Researcher: A phenylalanine just after the target's N-terminus stands out at this site, where a nanobody's CDR3 loop lies across it. The target is a glutaredoxin from Spirochaetota, possibly just one domain of the protein.

Its sequence is: MNFADLPFERKIGQKSDRNIVVYALSTCGFCKKAMSFLDEEGFSYSYIHVDKIPLETKNELKKELKEKFNENVAFPFAIFDDQEHLVGFIRPDWERTLGLEKR

The starting nanobody is: QVQLVETGGGLVQAGGSLRLSCAASGNISSALLMGWYRQAPGKQRELVAAITSSGSIKYADSVQGRFTISRDNAKNAVYLQMNSLTPEDTAVYFCNALRFSGDNPGRLKTYWGQGTQVTVSS

In silico complex, binder last:
């Protein structure tokens, strides 16, 4: 599929050195927590609410994510620099991935 | 592929105005972000202004209230209106765009123009 045609949104923060893409559901509490975490930490990121696109497109998207990352898709599904991925919002894992581990 | 070409640079006296234009060779309506950066001699490239596909805008503090970014998807273009220019605004100005690269669910690609020189004399 052509991801450039999907209704992604962009949040602009002070930190734009990472490419962060978040696949979310608009009604998902952990998705909201993950994006609030990114906002609080000042990251720029792109996101999409996959519950707001056609079902056939959502199913194709989930298949492509599963195939690329060898991972069952659950939300939030986050991709960092086209390499790393995280499923769900577990704050220590997100902090580690983004280089924010506390002293 | 998106190719970006900047025009409208030049020499202007302090207090003057310039309008930069950025023409895109592809459809820019799908770009997540369009923006203008500038680079002065011996300095790193810095953000000047950015506009998202949804219309959200961010300005650098140094240009807030003097510069205005806009996009015209029908003309396949992005503009930077620069008013109240000072010598500190002297730089090469670059247009950029952020898009997904093809069929990759996590690959974002930034496209850059070649730049246009803006010189503000006192």
């Amino acid at each position: 599929m052509n991801f450039a045609d999907l209704p992604f949104e962009r949040k602009i923060g002070q930190k734009s050195d990472r490419n962060i893409v978040v696949y979310a559901l608009s009604t998902c509490g952990f998705c909201k927590k993950a994006m609030s975490f990114l906002d609080e930490e000042g990251f720029s990121y792109s996101y999409i609410h996959v519950d707001k696109i056609p079902l056939e497109t959502k199913n194709e998207l989930k298949k492509e994510l599963k195939e690329k990352f060898n991972e069952n898709v659950a939300f939030p599904f986050a991709i960092f620099d086209d390499q790393e991925h995280l499923v769900g919002f577990i704050r220590p894992d997100w902090e580690r991935t983004l280089g924010l581990e506390k002293r | 592929q998106v190719q970006l070409v900047e025009t409208g640079g030049g020499l202007v006296q302090a207090g003057g105005s310039l309008r930069l234009s950025c023409a895109a060779s592809g459809n820019i309506s799908s770009a997540l972000l369009m923006g203008w950066y500038r680079q002065a001699p011996g300095k790193q490239r810095e953000l000047v202004a950015a506009i998202t596909s949804s219309g959200s805008i961010k300005y650098a503090d140094s240009v807030q209230g003097r510069f205005t970014i806009s996009r015209d998807n029908a003309k396949n273009a992005v503009y930077l209106q620069m008013n109240s220019l000072t010598p500190e605004d002297t730089a090469v100005y670059f247009c950029n765009a952020l898009r997904f690269s093809g069929d990759n669910p996590g690959r974002l690609k930034t496209y850059w123009g070649q730049g246009t020189q803006v010189t503000v004399s006192s």

Modeller: That residue is the target's Phe3, with both chains numbered sequentially rather than by an antibody scheme. Every structure and binding effect here is computed, not measured. Each candidate carries substitutions in the binder and is compared with the incumbent, the best design so far.

Researcher: The binder's Phe100, in CDR3, rests against the target's Phe3, Ala4, Phe8 and Val21. How should p.Phe100Ser rank against the incumbent?

Modeller: Below it, by prediction. Serine only grazes Phe3, Ala4 and Phe8. The binder's Ser101 gains a backbone hydrogen bond with Ala4, but that probably cannot replace a large ring covering a hydrophobic patch.

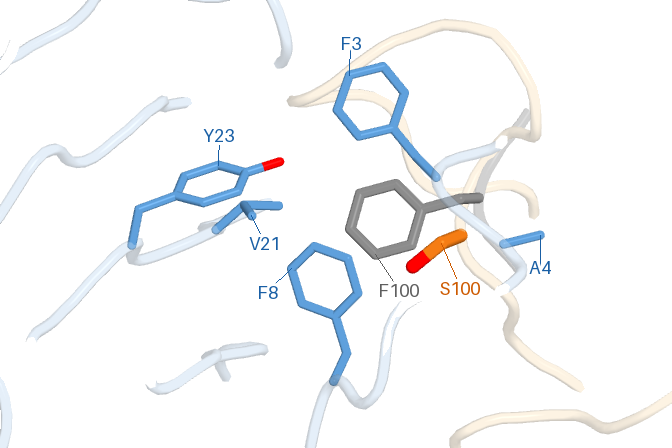
The p.Phe100Ser substitution beside target Phe3, Ala4, Phe8, Val21 and Tyr23, with the old side chain gray, the new one orange and target residues blue. In every panel, a dashed line is a polar contact in that particular model; the text follows the consensus of the predictions, so the two can differ.

Researcher: Leu33 in CDR1 leans on the target's Ile12, and Ser53 in CDR2 skims its Phe8. Does p.Leu33Ser with p.Ser53Gln impair binding?

Modeller: No, predicted binding improves, and this becomes the incumbent. Ser33 just reaches the target's Arg10, Gln53 still skims Phe8, and the binder's Asp103 now meets the target's Met1. These light contacts do not explain the gain, and neither substitution can be credited alone.

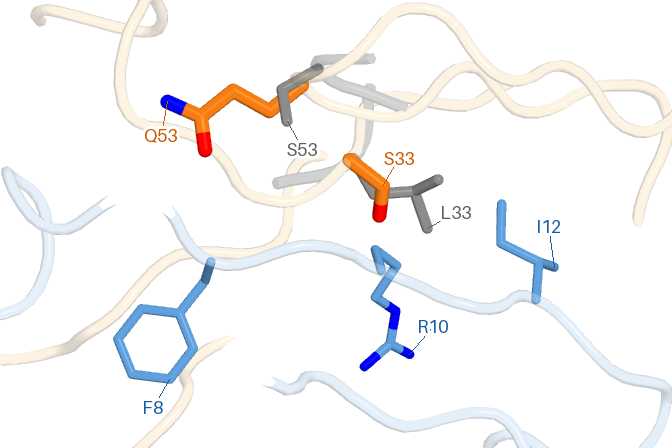
The p.Leu33Ser and p.Ser53Gln substitutions near target Phe8, Arg10 and Ile12.

Researcher: With Ser33 brushing the target's Arg10 and Phe100 on its hydrophobic patch, does p.Ser33Asp with p.Phe100Ile tend to improve or spoil binding?

Modeller: It tends to spoil it, badly, in the prediction. Asp33 forms a salt bridge with Arg10, while Ile100 keeps Phe3, Phe8 and Val21 but loses Ala4. A branched side chain may cover the patch less well than a ring, though the aspartate could also be responsible.

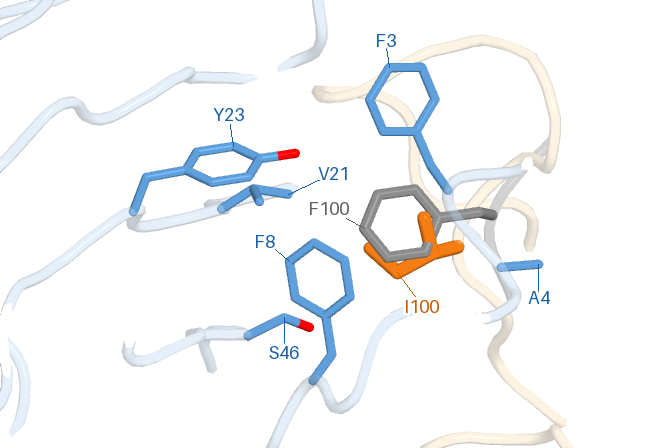
The p.Phe100Ile substitution among target Phe3, Ala4, Phe8, Val21, Tyr23 and Ser46.

Researcher: The binder's Arg107 forms a salt bridge with the target's Asp82, but also sits near its positively charged Lys68. Where does p.Arg107His rank?

Modeller: Far below the incumbent, as modelled. Histidine touches Asp82 without the salt bridge, and the binder's Pro105 loses the target's Tyr23 and Ile79. The charge pair apparently outweighs any repulsion from Lys68.

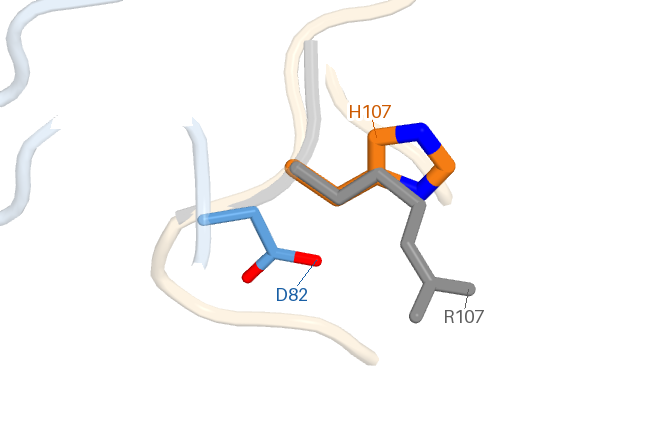
The p.Arg107His substitution beside target Asp82.

Researcher: The binder's Ser54 hydrogen-bonds to the target's Glu9, and its Leu108 lies against target Asn19 and Val21. Does p.Ser54Arg with p.Leu108Phe impair binding?

Modeller: Yes, predicted binding is severely impaired. Arg54 makes a salt bridge with Glu9, and Phe108 keeps both partners while adding a backbone hydrogen bond to Asn19. However, the binder's Pro105 again loses Tyr23 and Ile79. The bulkier ring may displace CDR3, but its effect cannot be separated from the arginine's.

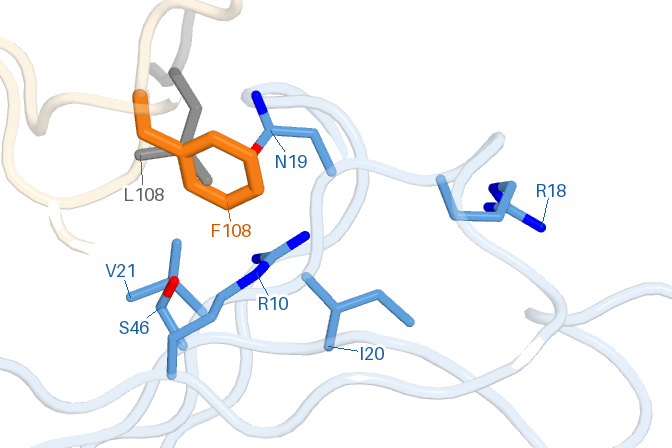
The p.Leu108Phe substitution among target Arg10, Arg18, Asn19, Ile20, Val21 and Ser46.

Researcher: Lys58 in CDR2 lies against the target's Ile12. Does p.Lys58Tyr tend to help or hurt?

Modeller: It is predicted to help, and the tyrosine joins the incumbent. The ring covers both Ile12 and Gly13 of the target. A flat aromatic face probably suits this uncharged stretch of loop better than a flexible, charged chain.

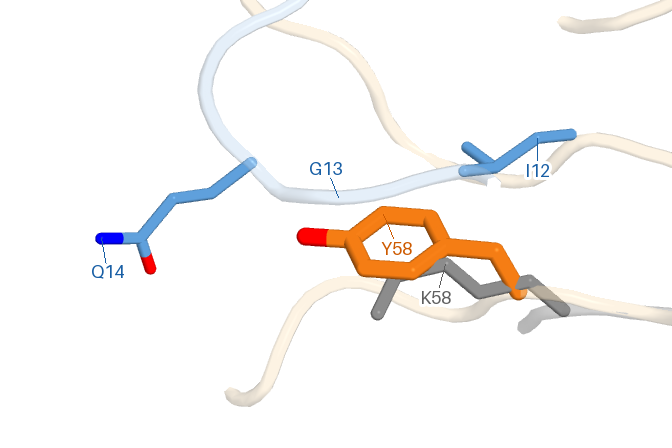
The p.Lys58Tyr substitution beside target Ile12, Gly13 and Gln14.

Researcher: The binder's Gly102 lightly touches target Asn2 and Phe3, and its Asp103 brushes target Met1, Phe3 and Glu64. How should p.Gly102Ala with p.Asp103Ser rank?

Modeller: Below the incumbent in predicted binding. Ala102 makes a backbone hydrogen bond with Phe3, which Ser103 only grazes. Meanwhile the binder's Ser30 and Phe100 lose the target's Ala4, and its Ser54 loses Glu9. The loop may sit differently, though this pair cannot show which substitution matters.

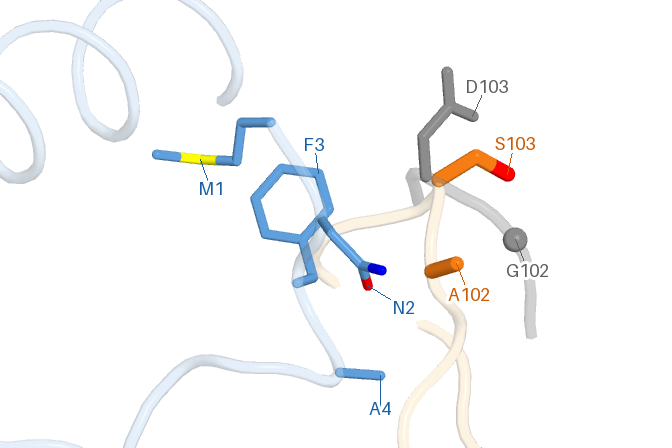
The p.Gly102Ala and p.Asp103Ser substitutions near target Met1, Asn2, Phe3 and Ala4.

Researcher: The binder's Pro105 nestles among target Phe3, Tyr23, Leu65, Lys68 and Ile79, with a backbone hydrogen bond to Tyr23. Does p.Pro105Phe impair binding?

Modeller: Yes, heavily, according to the prediction. Phenylalanine reaches the target's Glu64 and Phe69 but loses Tyr23, hydrogen bond included. Proline's compact ring probably both fits this hollow and holds the loop in shape.

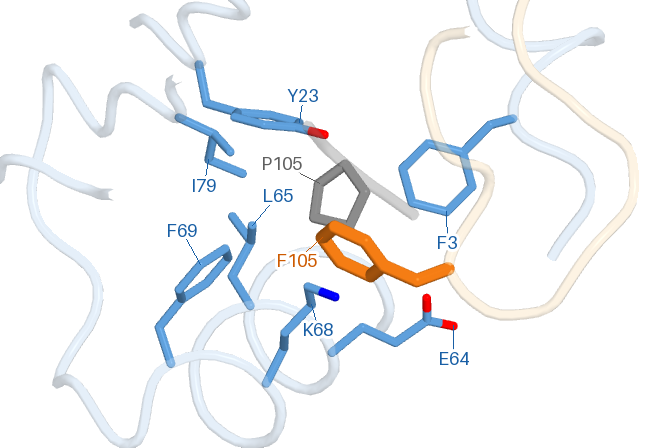
The p.Pro105Phe substitution, with the old binder laid onto the new pose, among target Phe3, Tyr23, Glu64, Leu65, Lys68, Phe69 and Ile79.

Researcher: The binder's Asn104 touches target Lys68 and hydrogen-bonds to Asp82, while its Gly102 skims Asn2 and Phe3. Does p.Gly102Ala with p.Asn104Ser improve or spoil binding?

Modeller: It is expected to spoil it. Ser104 keeps the Asp82 bond but leaves Lys68, and Ala102 again bonds to the backbone of Phe3. The same contacts with target Ala4 and Glu9 disappear as in the earlier alanine candidate, which casts suspicion on that shared substitution.

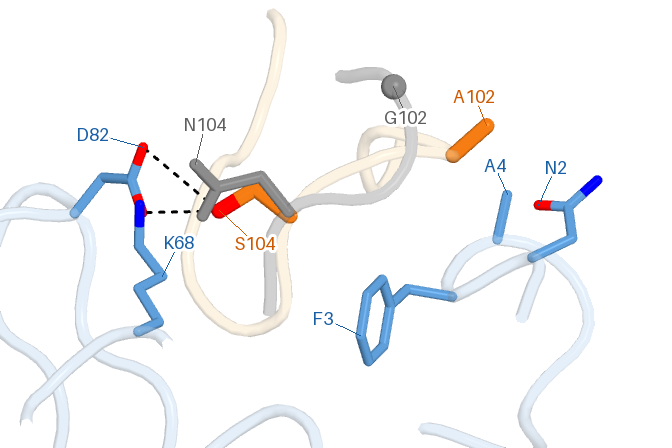
The p.Asn104Ser and p.Gly102Ala substitutions near target Asn2, Phe3, Ala4, Lys68 and Asp82.

Researcher: The binder's Leu98 rests on the target's Arg10, and Asn104 still meets Lys68 and Asp82. Where does p.Leu98Val with p.Asn104Ser rank?

Modeller: About level in the prediction, so the incumbent stays. Val98 still touches Arg10, and Ser104 still bonds to Asp82. The shorter side chains seem to preserve enough of the original roles.

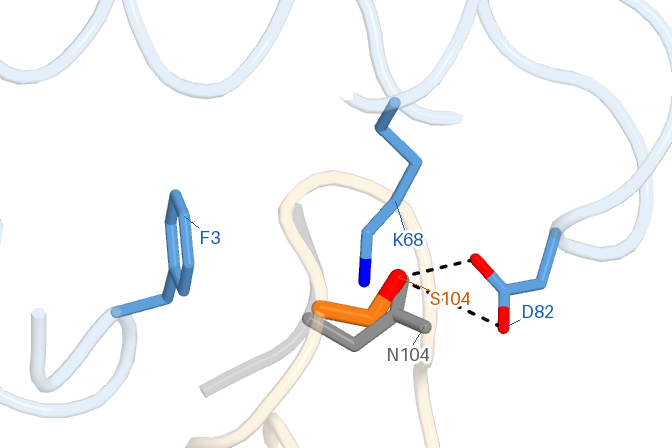
The p.Asn104Ser substitution near target Phe3, Lys68 and Asp82.

Researcher: Leu32 in CDR1 contacts the target's Phe8, and Thr52 in CDR2 contacts its Arg10 and Ile12. Does p.Leu32Arg with p.Thr52Val impair binding?

Modeller: Yes, the predicted loss is large. Arg32 hydrogen-bonds to the target's backbone at Ala4, Leu6 and Phe8, and Val52 keeps threonine's partners, so the contacts offer no clear explanation. Adding positive charge and removing a hydroxyl near the target's Arg10 might both be unfavorable.

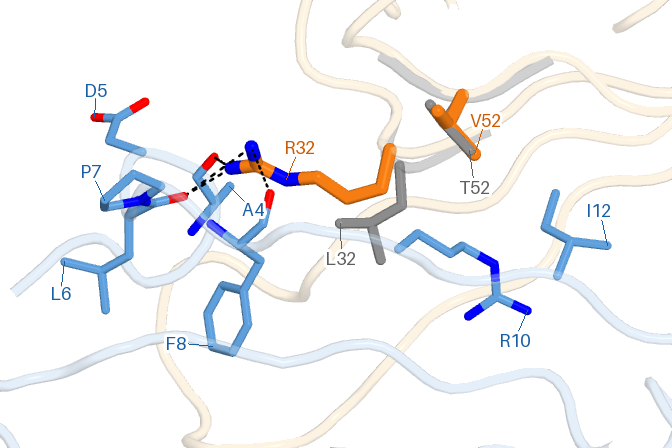
The p.Leu32Arg and p.Thr52Val substitutions near target Ala4, Asp5, Leu6, Pro7, Phe8, Arg10 and Ile12.

Researcher: Asp103 only brushes the target's Met1, Phe3 and Glu64, while Asn104 engages its Lys68 and Asp82. Does p.Asp103Ser with p.Asn104Ser help or hurt?

Modeller: It seems to do neither in the prediction, and is not carried forward. Ser103 keeps the same faint contacts, and Ser104 hydrogen-bonds to Lys68 and Asp82. The binder's acid at position 103 looks dispensable.

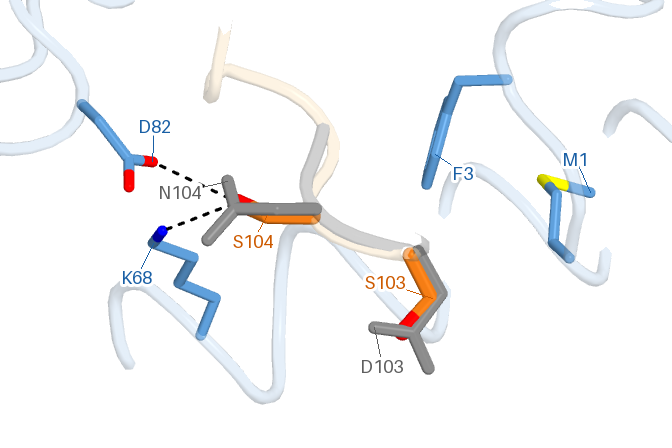
The p.Asn104Ser and p.Asp103Ser substitutions near target Met1, Phe3, Lys68 and Asp82.

Researcher: Arg107 pairs with the target's Asp82, and Leu108 covers its Asn19 and Val21. How should p.Arg107Gln with p.Leu108Ser rank?

Modeller: Far below the incumbent, as computed. Gln107 touches Asp82 without a salt bridge, and Ser108 hydrogen-bonds to Asn19 but abandons Val21. As with histidine, the lost charge may be costly, and uncovering the valine could add to that.

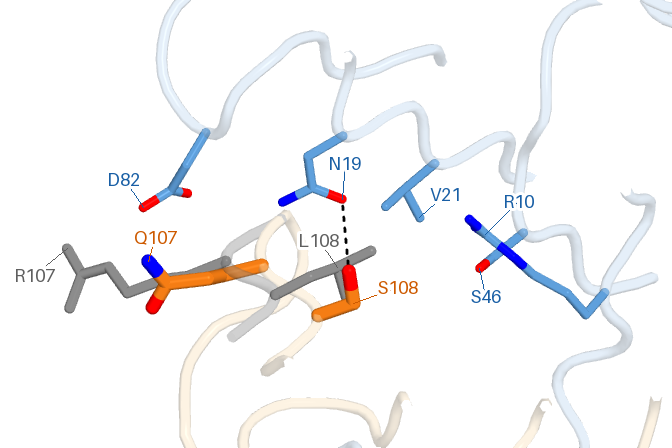
The p.Leu108Ser and p.Arg107Gln substitutions near target Arg10, Asn19, Val21, Ser46 and Asp82.

Researcher: Gly102 makes only glancing contact with the target's Asn2 and Phe3. Does p.Gly102Ala alone impair binding?

Modeller: Yes, predicted binding is impaired. Despite the backbone bond to Phe3, the contacts with target Ala4 and Glu9 are lost once more. Alanine alone is thus enough to account for both earlier pairs containing it. The loop may need glycine's backbone freedom or its lack of a side chain.

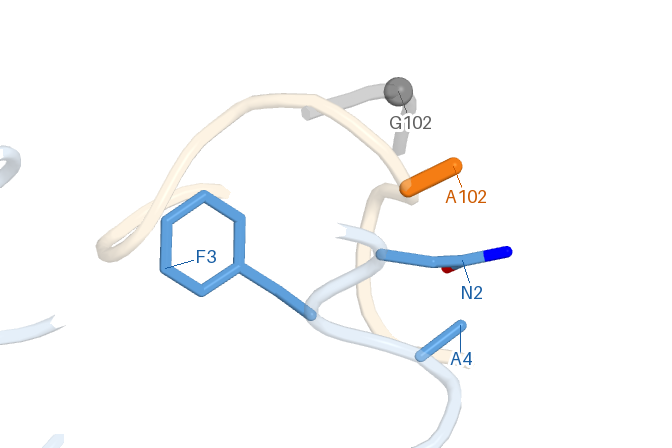
The p.Gly102Ala substitution beside target Asn2, Phe3 and Ala4.

Researcher: Asn104 meets the target's Lys68 and Asp82, and Pro105 occupies the hollow by its Phe3 and Tyr23. Does p.Asn104Tyr with p.Pro105Asn improve or spoil binding?

Modeller: It is predicted to spoil it greatly. Tyr104 lies against the target's Glu64 instead, and Asn105 hardly reaches Phe3 and Lys68. Vacating the largely hydrophobic hollow is a likely cause, although the tyrosine may share the blame.

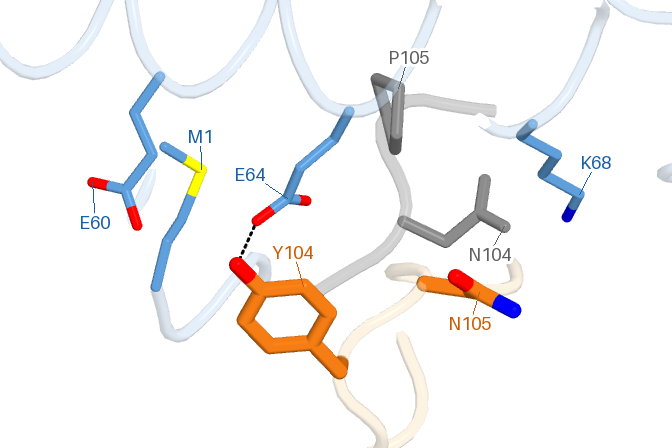
The p.Pro105Asn and p.Asn104Tyr substitutions, with the old binder laid onto the new pose, near target Met1, Glu60, Glu64 and Lys68.

Researcher: Given Asn104's contacts with target Lys68 and Asp82, where does p.Asn104Ser rank by itself?

Modeller: Level with the incumbent in predicted binding, so asparagine stays. Serine hydrogen-bonds to both partners, suggesting that either small polar side chain serves here.

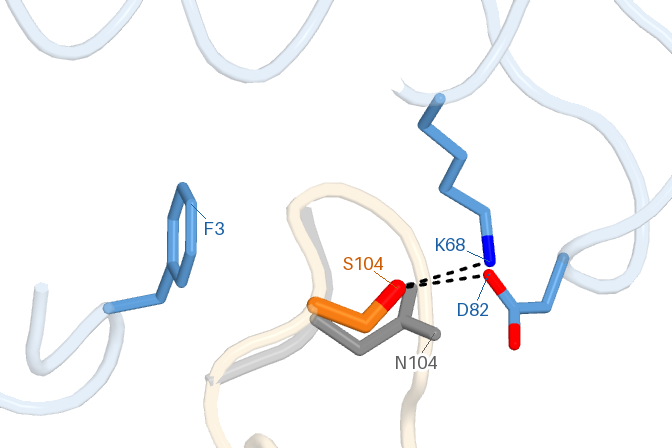
The p.Asn104Ser substitution near target Phe3, Lys68 and Asp82.

Researcher: Leu32 still touches the target's Phe8, and Thr52 its Arg10 and Ile12. Does p.Leu32Gln with p.Thr52Asp impair binding?

Modeller: No, predicted binding improves, and both enter the incumbent. Gln32 keeps Phe8 and adds a hydrogen bond to the target's Ser46. Asp52 lies against Arg10, where its negative charge may help, although no salt bridge is modelled. The binder's Ser101 and Gly102 gain backbone bonds with target Ala4 and Phe3. Some Ala4 and Glu9 contacts are lost here too, so such losses need not be harmful in themselves.

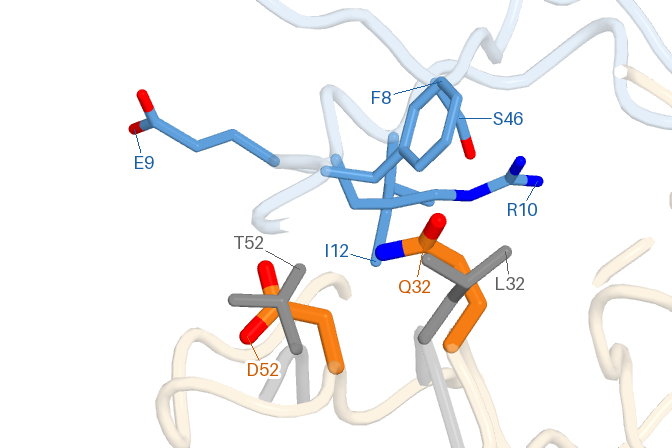
The p.Leu32Gln and p.Thr52Asp substitutions near target Phe8, Glu9, Arg10, Ile12 and Ser46.

Researcher: Now Asp52 rests on the target's Arg10, and Asn104 hydrogen-bonds to its Lys68. Does p.Asp52Thr with p.Asn104Ser help or hurt?

Modeller: It is expected to hurt. Thr52 regains Ile12 and Ser104 bonds to Lys68 and Asp82, but the binder's Ser101 loses its backbone bond with Ala4. Since p.Asn104Ser was neutral earlier, losing the aspartate is the likelier cause, though that is not isolated in this background.

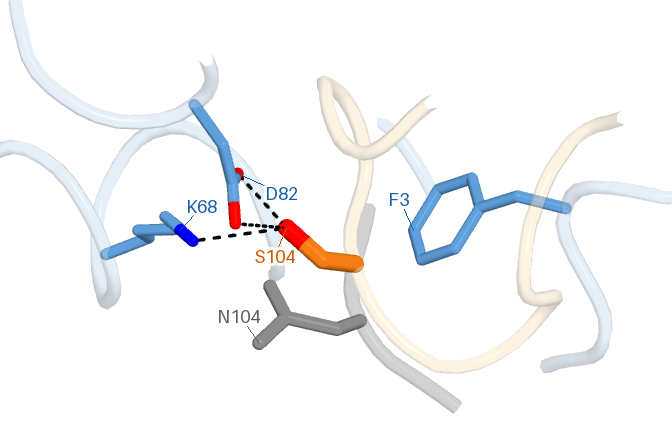
The p.Asn104Ser substitution beside target Phe3, Lys68 and Asp82.

Researcher: Which design comes out best overall?

Modeller: The one carrying p.Leu32Gln, p.Leu33Ser, p.Thr52Asp, p.Ser53Gln and p.Lys58Tyr. Its predicted binding is far better than the starting design's, and its modelled interface is confident.

Its sequence is: QVQLVETGGGLVQAGGSLRLSCAASGNISSAQSMGWYRQAPGKQRELVAAIDQSGSIYYADSVQGRFTISRDNAKNAVYLQMNSLTPEDTAVYFCNALRFSGDNPGRLKTYWGQGTQVTVSS

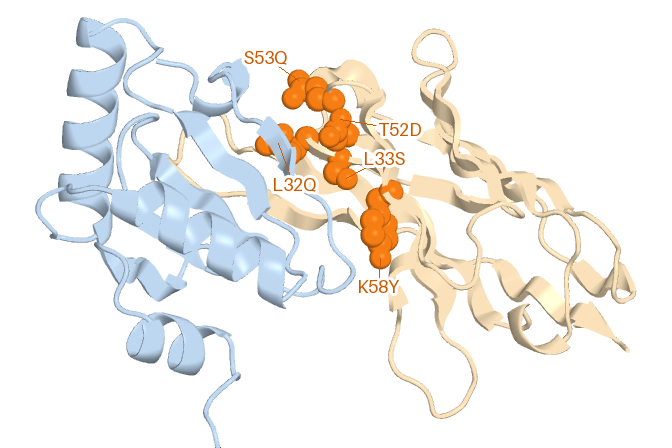
The whole final complex, with the target pale blue, the binder pale orange and side chains that differ from the start as orange spheres.

Researcher: What does this target want from a binder?

Modeller: The predictions favor keeping the CDR3 core. That means aromatic Phe100 over the target's Phe8 and Val21, glycine at 102 beside its Phe3, compact Pro105 against its Leu65 and Lys68, and positively charged Arg107 paired with its Asp82. Leu108 on the target's Val21 also looks worth keeping, though it was only changed in pairs. Binder positions 103 and 104 tolerate serine.

The predicted gains come in CDR1 and CDR2: an aromatic ring at 58 over the target's Ile12 and Gly13, Gln32 by its Ser46 together with acidic Asp52 by its Arg10, and the Ser33 and Gln53 pair. The predictions disfavor shrinking Phe100, adding a side chain at 102, replacing Pro105 or removing the charge at 107, and a new salt bridge or hydrogen bond elsewhere is no assurance of better binding.